# Mutating a minibinder against a polyhydroxyalkanoic acid system protein

The target is a polyhydroxyalkanoic acid system protein from Gemmatimonadota, or possibly one domain of it. Its site pairs an N-terminal strand, which offers backbone hydrogen bonds, with a helix carrying both nonpolar and charged side chains. Nothing here has been assayed: all structures and effects on binding are model predictions.

Target sequence: MLIQEVVTDLEPREVVRRAKEFFTTNLSNQAAFVEEEGEGHVKFEIEAGEVLIGTSVRDGRTVVRASTSRLHGELSRFMMTIAPAAEEVRQSLPGPGTSGAG

Starting binder: QSEIIRRFREEGEKAKSFREALRIFDKFWELFKREREEEGSEEEEEEFFRVPNRIMSRYVNFRITFV

The two are predicted to dock like this:
Amino acid sequence: MLIQEVVTDLEPREVVRRAKEFFTTNLSNQAAFVEEEGEGHVKFEIEAGEVLIGTSVRDGRTVVRASTSRLHGELSRFMMTIAPAAEEVRQSLPGPGTSGAG
Amino acid sequence: QSEIIRRFREEGEKAKSFREALRIFDKFWELFKREREEEGSEEEEEEFFRVPNRIMSRYVNFRITFV
């Protein structure tokens, strides 16, 4: 089973809002319906499977973990849309506050 | 069989931006889905998704774990 993961600065509810937009509008070739949702999770039902997206908060950042039975590449595409741009992070080795802190 | 994955890795290594890497990913995912419909396996699917772990980490904080 594949678990896809990102650490993002988006709040859990914004992650859910973007997931709903992505899977119900940008995948028009595949009917996806919200089966269950909350402030930091959402489950989509698709013709022969599901997409599960969950969040947790750690150290002020949102850890998004997601899986699917059929839309692995599409889920990766969504996850990459919410992933922080490495260019901003790579301008300082670690966190944006004090680069020397590592 | 693994020709799609090998080509994906080669083209992905040549990507010069995140947007280009994404387009390459989308291209090869569609090709892979088509081949998998006939003789796909979970082992080949895991091999396919190792490529994004390698190539995309240069651009975004994203990873795939195999369980």
């Amino acid at each position: 089973m594949l678990i896809q993961e990102v650490v993002t600065d988006l709040e859990p509810r914004e992650v859910v809002r973007r997931a709903k937009e992505f899977f119900t509008t940008n995948l028009s070739n595949q009917a996806a319906f919200v089966e269950e949702e909350g402030e930091g999770h959402v489950k989509f039902e698709i013709e022969a499977g599901e997409v599960l997206i969950g969040t947790s908060v750690r150290d002020g950042r949102t850890v998004v973990r997601a899986s699917t039975s059929r839309l692995h590449g599409e889920l990766s595409r969504f996850m990459m849309t919410i992933a922080p741009a490495a260019e901003e992070v790579r301008q300082s080795l670690p966190g944006p506050g004090t680069s020397g802190a590592g | 069989q693994s020709e799609i994955i090998r080509r994906f890795r080669e083209e992905g290594e040549k990507a010069k931006s995140f947007r280009e890497a994404l387009r390459i990913f989308d291209k090869f995912w569609e090709l892979f889905k088509r081949e998998r419909e006939e003789e796909g396996s979970e082992e080949e699917e895991e091999e396919f998704f190792r490529v994004p772990n390698r190539i995309m980490s240069r651009y975004v904080n994203f990873r795939i774990t195999f369980v």

The 67-residue binder lays its C-terminal strand alongside target residues Met1 to Glu5. Its second and third helices meet the target helix from His72 to Met80.

## Candidate 1: Val60Tyr

Binder Val60, in the loop before the strand, rests against target Ala83. Once Val60Tyr is introduced, the predicted interaction weakens. The model cannot place this candidate confidently, so the cause is uncertain, but the loop may lack room for an aromatic ring. The starting design remains the running best.

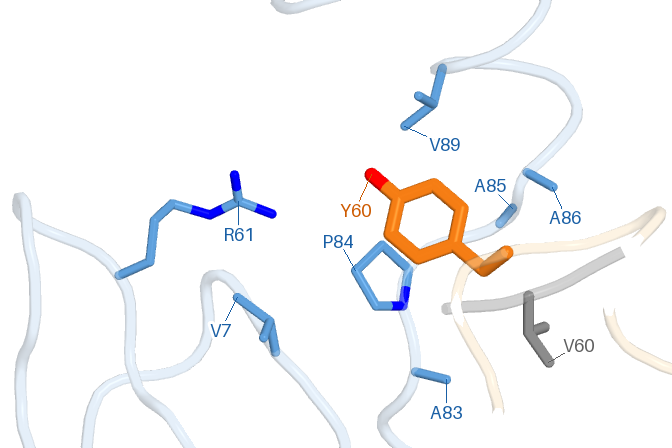
Val60Tyr laid onto the earlier pose, with the old side chain gray, the new one orange, and target residues including Val7, Ala83 and Pro84 blue. Only one of the repeated predictions is pictured each time, with dashes for its possible hydrogen bonds; the text counts only contacts that most of the models share.

## Candidate 2: Phe62Asn and Phe66Val

On the binder strand, Phe62 contacts target Val6, Ser76, Met79 and Met80, while Phe66 touches target Leu2. Given Phe62Asn and Phe66Val, the model expects greatly diminished binding, and both are dropped. No reliable pose emerges. A small polar amide probably cannot replace a ring that bridges the target's strand and helix, although either mutation could be responsible.

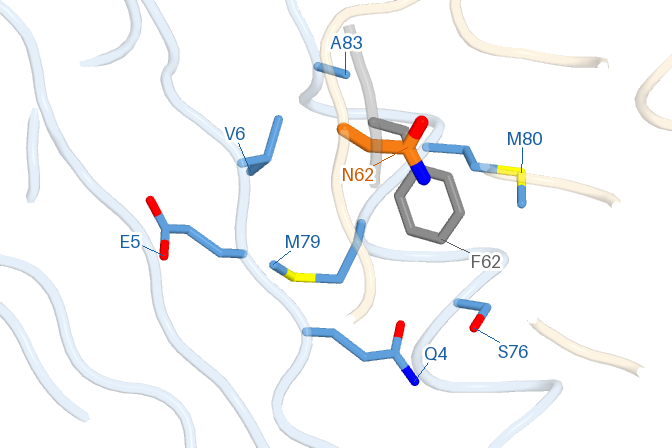
Phe62Asn with target Val6, Ser76, Met79 and Met80.

## Candidate 3: Phe25Leu

Phe25, on the binder's second helix, lies against target Gly73 and Ser76. Assuming the binder acquires Phe25Leu, the complex is predicted to be less stable, so phenylalanine stays. The new pose is uncertain. Glycine leaves an open patch on a helix, which a flat ring may cover better than branched leucine.

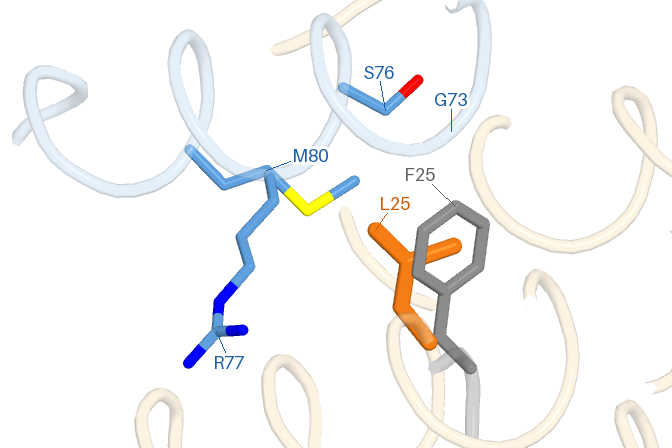
Phe25Leu with target Gly73, Ser76, Arg77 and Met80.

## Candidate 4: Arg63Lys

Binder strand residue Arg63 forms a backbone hydrogen bond and a salt bridge with target Glu5. Arg63Lys keeps predicted affinity about unchanged and is not adopted. Lysine retains the backbone bond and touches Glu5 without the salt bridge, suggesting that this ion pair adds little.

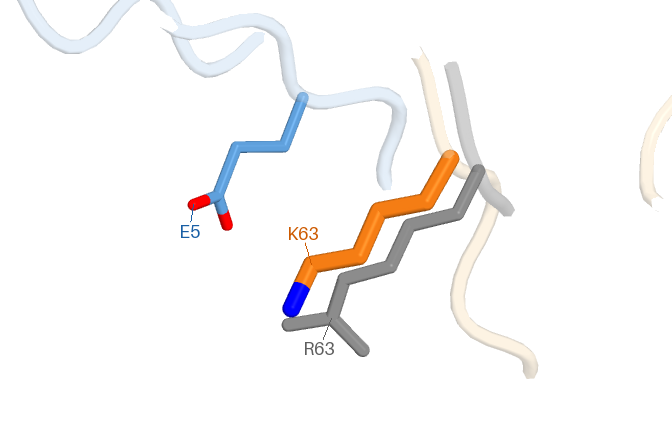
Arg63Lys beside target Glu5.

## Candidate 5: Asp26Ser and Val60Asp

Asp26, on the binder's second helix, forms a salt bridge with target Arg77, and binder Val60 meets target Ala83. If Asp26Ser and Val60Asp are introduced, binding is expected to weaken sharply, and neither is kept. The model finds no dependable arrangement. Losing the ion pair, placing a charge at a nonpolar contact, or both could explain the decline.

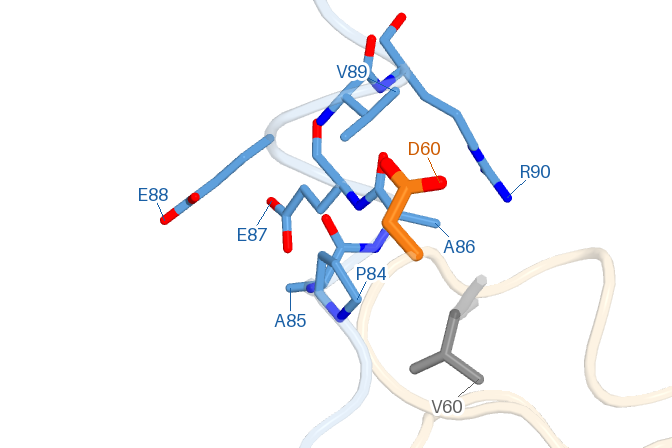
Val60Asp laid onto the earlier pose, with target residues Pro84 through Arg90.

## Candidate 6: Arg58Lys

Arg58, on the binder's third helix, only grazes target Ala86 and Arg90. In a word, the prediction for Arg58Lys is neutral, and arginine stays. Lysine brushes target Ala86, Glu88 and Val89, while binder Phe62 loses contact with target Val6. Exchanging positive residues at the rim probably matters little.

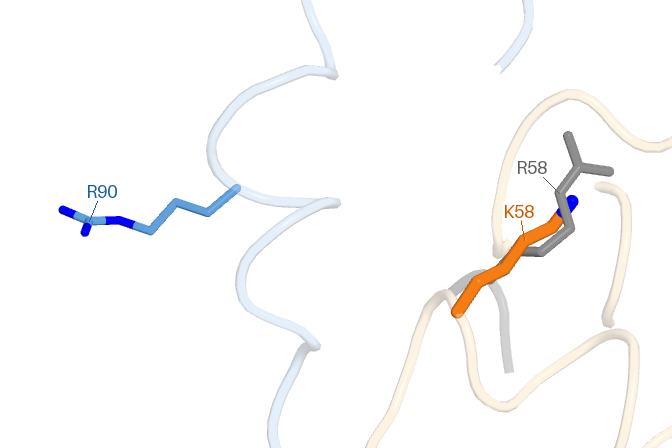
Arg58Lys near target Arg90.

## Candidate 7: Phe62Arg and Arg63Leu

Binder Phe62 sits among target Val6, Ser76, Met79 and Met80, and its neighbor Arg63 pairs with target Glu5. Once Phe62Arg and Arg63Leu are introduced, the modelled interaction weakens greatly, leaving the running best unchanged. There is no trustworthy pose. Burying arginine among largely nonpolar groups is a plausible cost, consistent with candidate 2, but neither candidate isolates position 62.

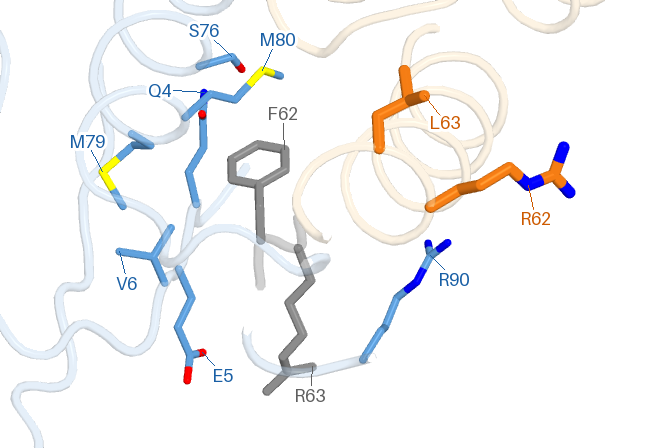
Phe62Arg and Arg63Leu laid onto the earlier pose, with target Glu5, Val6, Met79 and Met80.

## Candidate 8: Pro52Val

Pro52, within the binder's third helix, scarcely reaches target Met80. Given Pro52Val, the model expects greatly improved binding, and this candidate becomes the running best.

Valine's contact with Met80 is just as marginal. Elsewhere, binder Phe62 gains target Gln4 and binder Phe25 loses target Ser76, shifts that hardly explain the gain. The likelier cause is internal: proline lacks the amide hydrogen that helices use for backbone bonding, so replacing it may steady this helix.

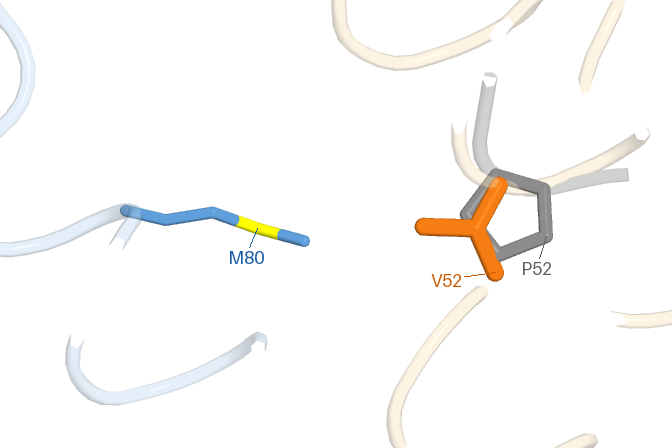
Pro52Val near target Met80.

## Candidate 9: Phe25Tyr

Binder Phe25 now touches target Gly73 and Arg77. Assuming the binder acquires Phe25Tyr, the complex is predicted to be more stable, and the mutation joins Pro52Val in the running best.

Tyrosine keeps both contacts, adds target Met80 and hydrogen-bonds to the backbone of Gly73. It probably combines the coverage of a ring with a polar anchor. Elsewhere, binder Asn61 leaves target Pro84 to contact target Val7 and form a backbone bond with it. Binder Tyr59 loses its backbone bond to target Ala86, and binder Glu30 no longer lies near the like-charged target Glu74.

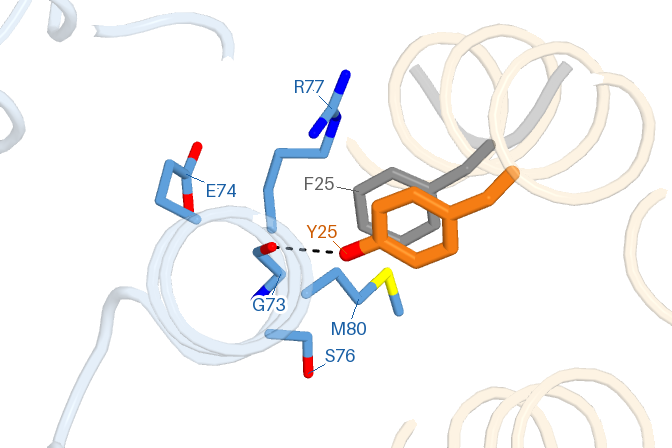
Phe25Tyr with target Gly73, Arg77 and Met80.

## Candidate 10: Val60Ala and Asn61Glu

In the binder loop, Val60 touches target Ala83 and Asn61 pairs with target Val7. Together, Val60Ala and Asn61Glu raise predicted affinity, and both enter the running best.

Glutamate preserves the Val7 contacts and adds a salt bridge to the target's Arg61, while alanine only skims Ala83. Binder Phe18 gains target Ala83, Ala85 and Ala86, and binder Phe62 loses target Ser76. The new charge pair and the slimmer loop may both help, but their contributions cannot be separated.

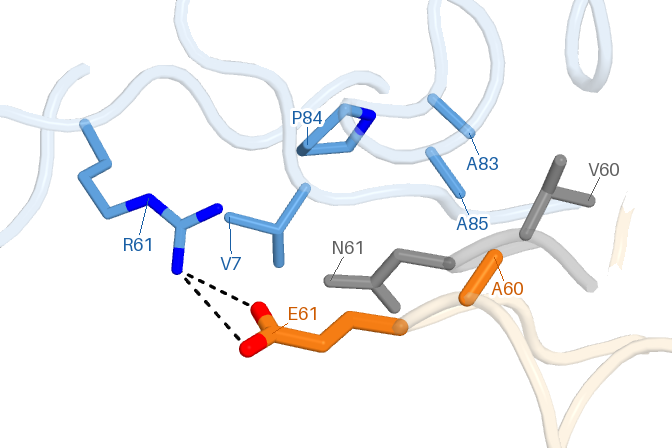
Val60Ala and Asn61Glu with target Val7, Arg61 and Ala83.

## Candidate 11: Tyr25Met and Glu30Thr

Binder Tyr25 bonds to target Gly73 and lies against target Arg77 and Met80. Glu30, on the same binder helix, has no steady target partner. If Tyr25Met and Glu30Thr are introduced, binding is expected to weaken, so both are discarded.

Methionine touches target Ser76 and Arg77 but lacks the hydrogen bond. Binder Phe18 loses target Ala83, although binder Trp29 gains a hydrogen bond to target Glu74 and binder Phe62 reaches target Gln4. The missing ring and hydroxyl are the likelier cause, though Glu30Thr may contribute.

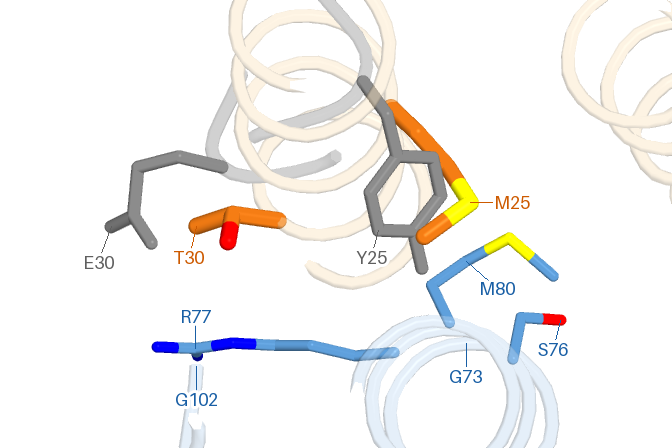
Tyr25Met and Glu30Thr with target Gly73, Ser76, Arg77 and Met80.

## Candidate 12: Lys14Arg

Lys14, on the binder's first helix, makes no lasting target contact. The computed effect of Lys14Arg is best summed up as neutral, and lysine stays. Binder Phe18 loses target Ala83, but arginine itself preserves the charge and finds no steady partner, which probably explains the indifference.

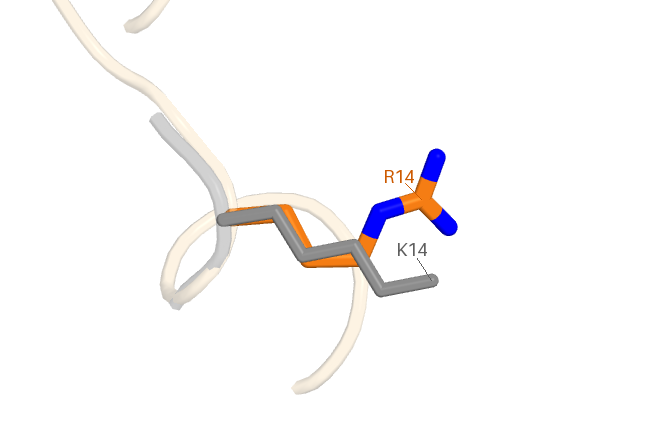
Lys14Arg, with no target residue close enough to draw.

## Candidate 13: Phe66Ile

Phe66, near the end of the binder strand, leans on target Leu2. Once Phe66Ile is introduced, the predicted interaction persists essentially unaltered, and the mutation is not retained. Isoleucine makes the same contact, suggesting that nonpolar bulk suffices here without a ring.

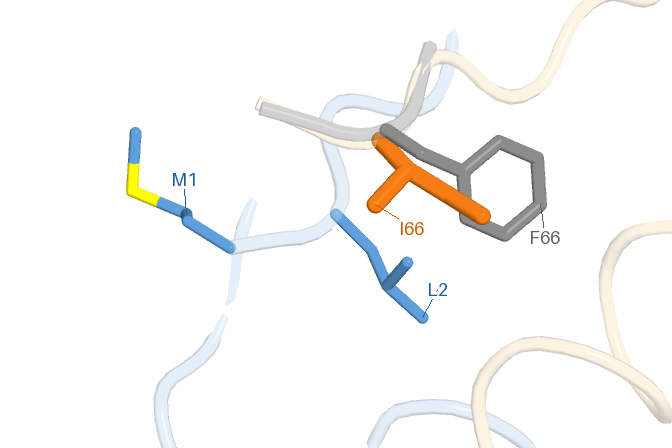
Phe66Ile with target Met1 and Leu2.

## Candidate 14: Trp29Gln

Trp29, on the binder's second helix, covers target Gly73. Given Trp29Gln, the model expects much the same binding, and tryptophan stays. Glutamine still touches Gly73, while binder Phe18 loses target Ala83. The large indole appears dispensable in this design.

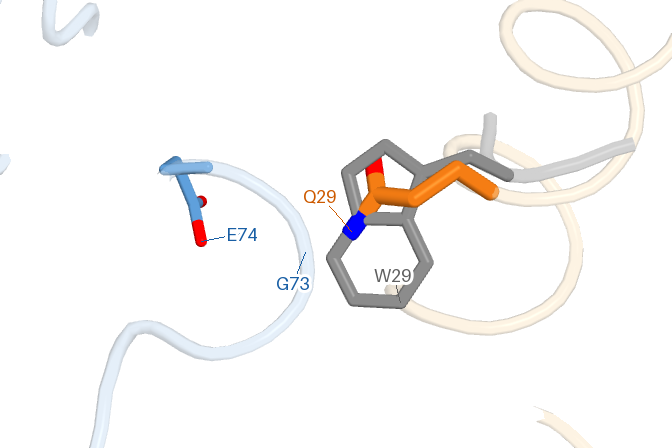
Trp29Gln with target Gly73 and Glu74.

## Candidate 15: Phe18Arg

Phe18, early in the binder's second helix, contacts target Met80, Ala83, Ala85, Ala86 and Val89. Assuming the binder acquires Phe18Arg, the modelled complex is about as stable as before, so the running best stands.

Arginine touches target Ala83 and hydrogen-bonds to the target backbone at Met80, Ala83 and Pro84. Binder Ala60 and Phe62 gain contact with Met80 as binder Tyr25 loses it. Bonds to carbonyls exposed at the end of the target helix may offset the lost nonpolar packing.

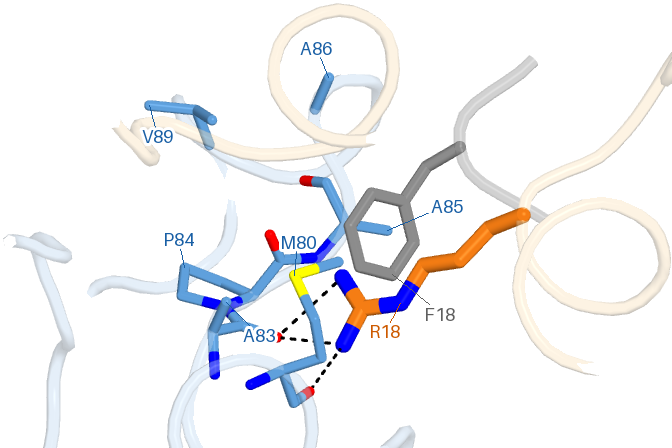
Phe18Arg with target Met80, Ala83, Pro84 and Val89.

## Candidate 16: Asp26Ser and Phe49Ser

Binder Asp26 pairs with target Arg77, while Phe49, on the binder's third helix, contacts target Leu2, His72 and Gly73. Together, Asp26Ser and Phe49Ser lower predicted affinity severely, and neither is kept. The binder's placement becomes uncertain. Serine can supply neither a salt bridge nor a broad nonpolar surface, and either loss may matter. Candidate 5 shares Asp26Ser, but that mutation is never tested alone.

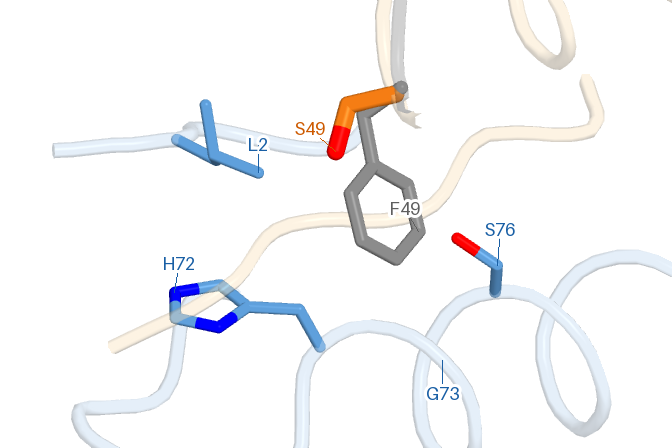
Phe49Ser laid onto the earlier pose, with target Leu2, His72, Gly73 and Ser76.

## The design with Phe25Tyr, Pro52Val, Val60Ala and Asn61Glu

Candidate 10 is the overall best. It is predicted to bind far better than the starting design, and its interface is modelled with confidence.

Final binder: QSEIIRRFREEGEKAKSFREALRIYDKFWELFKREREEEGSEEEEEEFFRVVNRIMSRYAEFRITFV

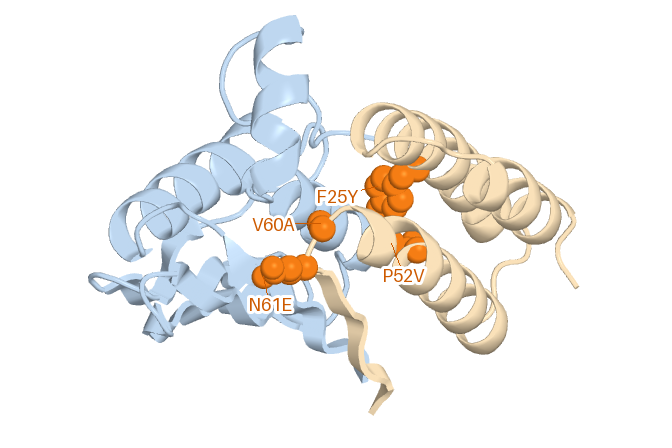
The final complex, with the target pale blue, the binder pale orange and the side chains that differ from the start as orange spheres.

## What the target wants

The predictions favor a binder whose residues 61, 63, 65 and 67 pair through their backbones with target Val7, Glu5, Ile3 and Met1. Against the target helix, they favor tyrosine at binder position 25, supported by Leu22 and Met56 around target Met80. They also favor keeping binder Phe49 and Phe62 between the target's strand and helix, keeping Asp26 opposite target Arg77, and combining a small residue at 60 with glutamate at 61, although these preferences rest on paired mutations.

The binder features to avoid are proline at helical position 52, leucine or probably methionine at 25, a bulky ring at 60 and, less certainly, a charge at 60 or polar replacements at 49 and 62. Binder positions 14, 18, 29, 58, 63 and 66 each accept the one alternative tried with little change in predicted binding.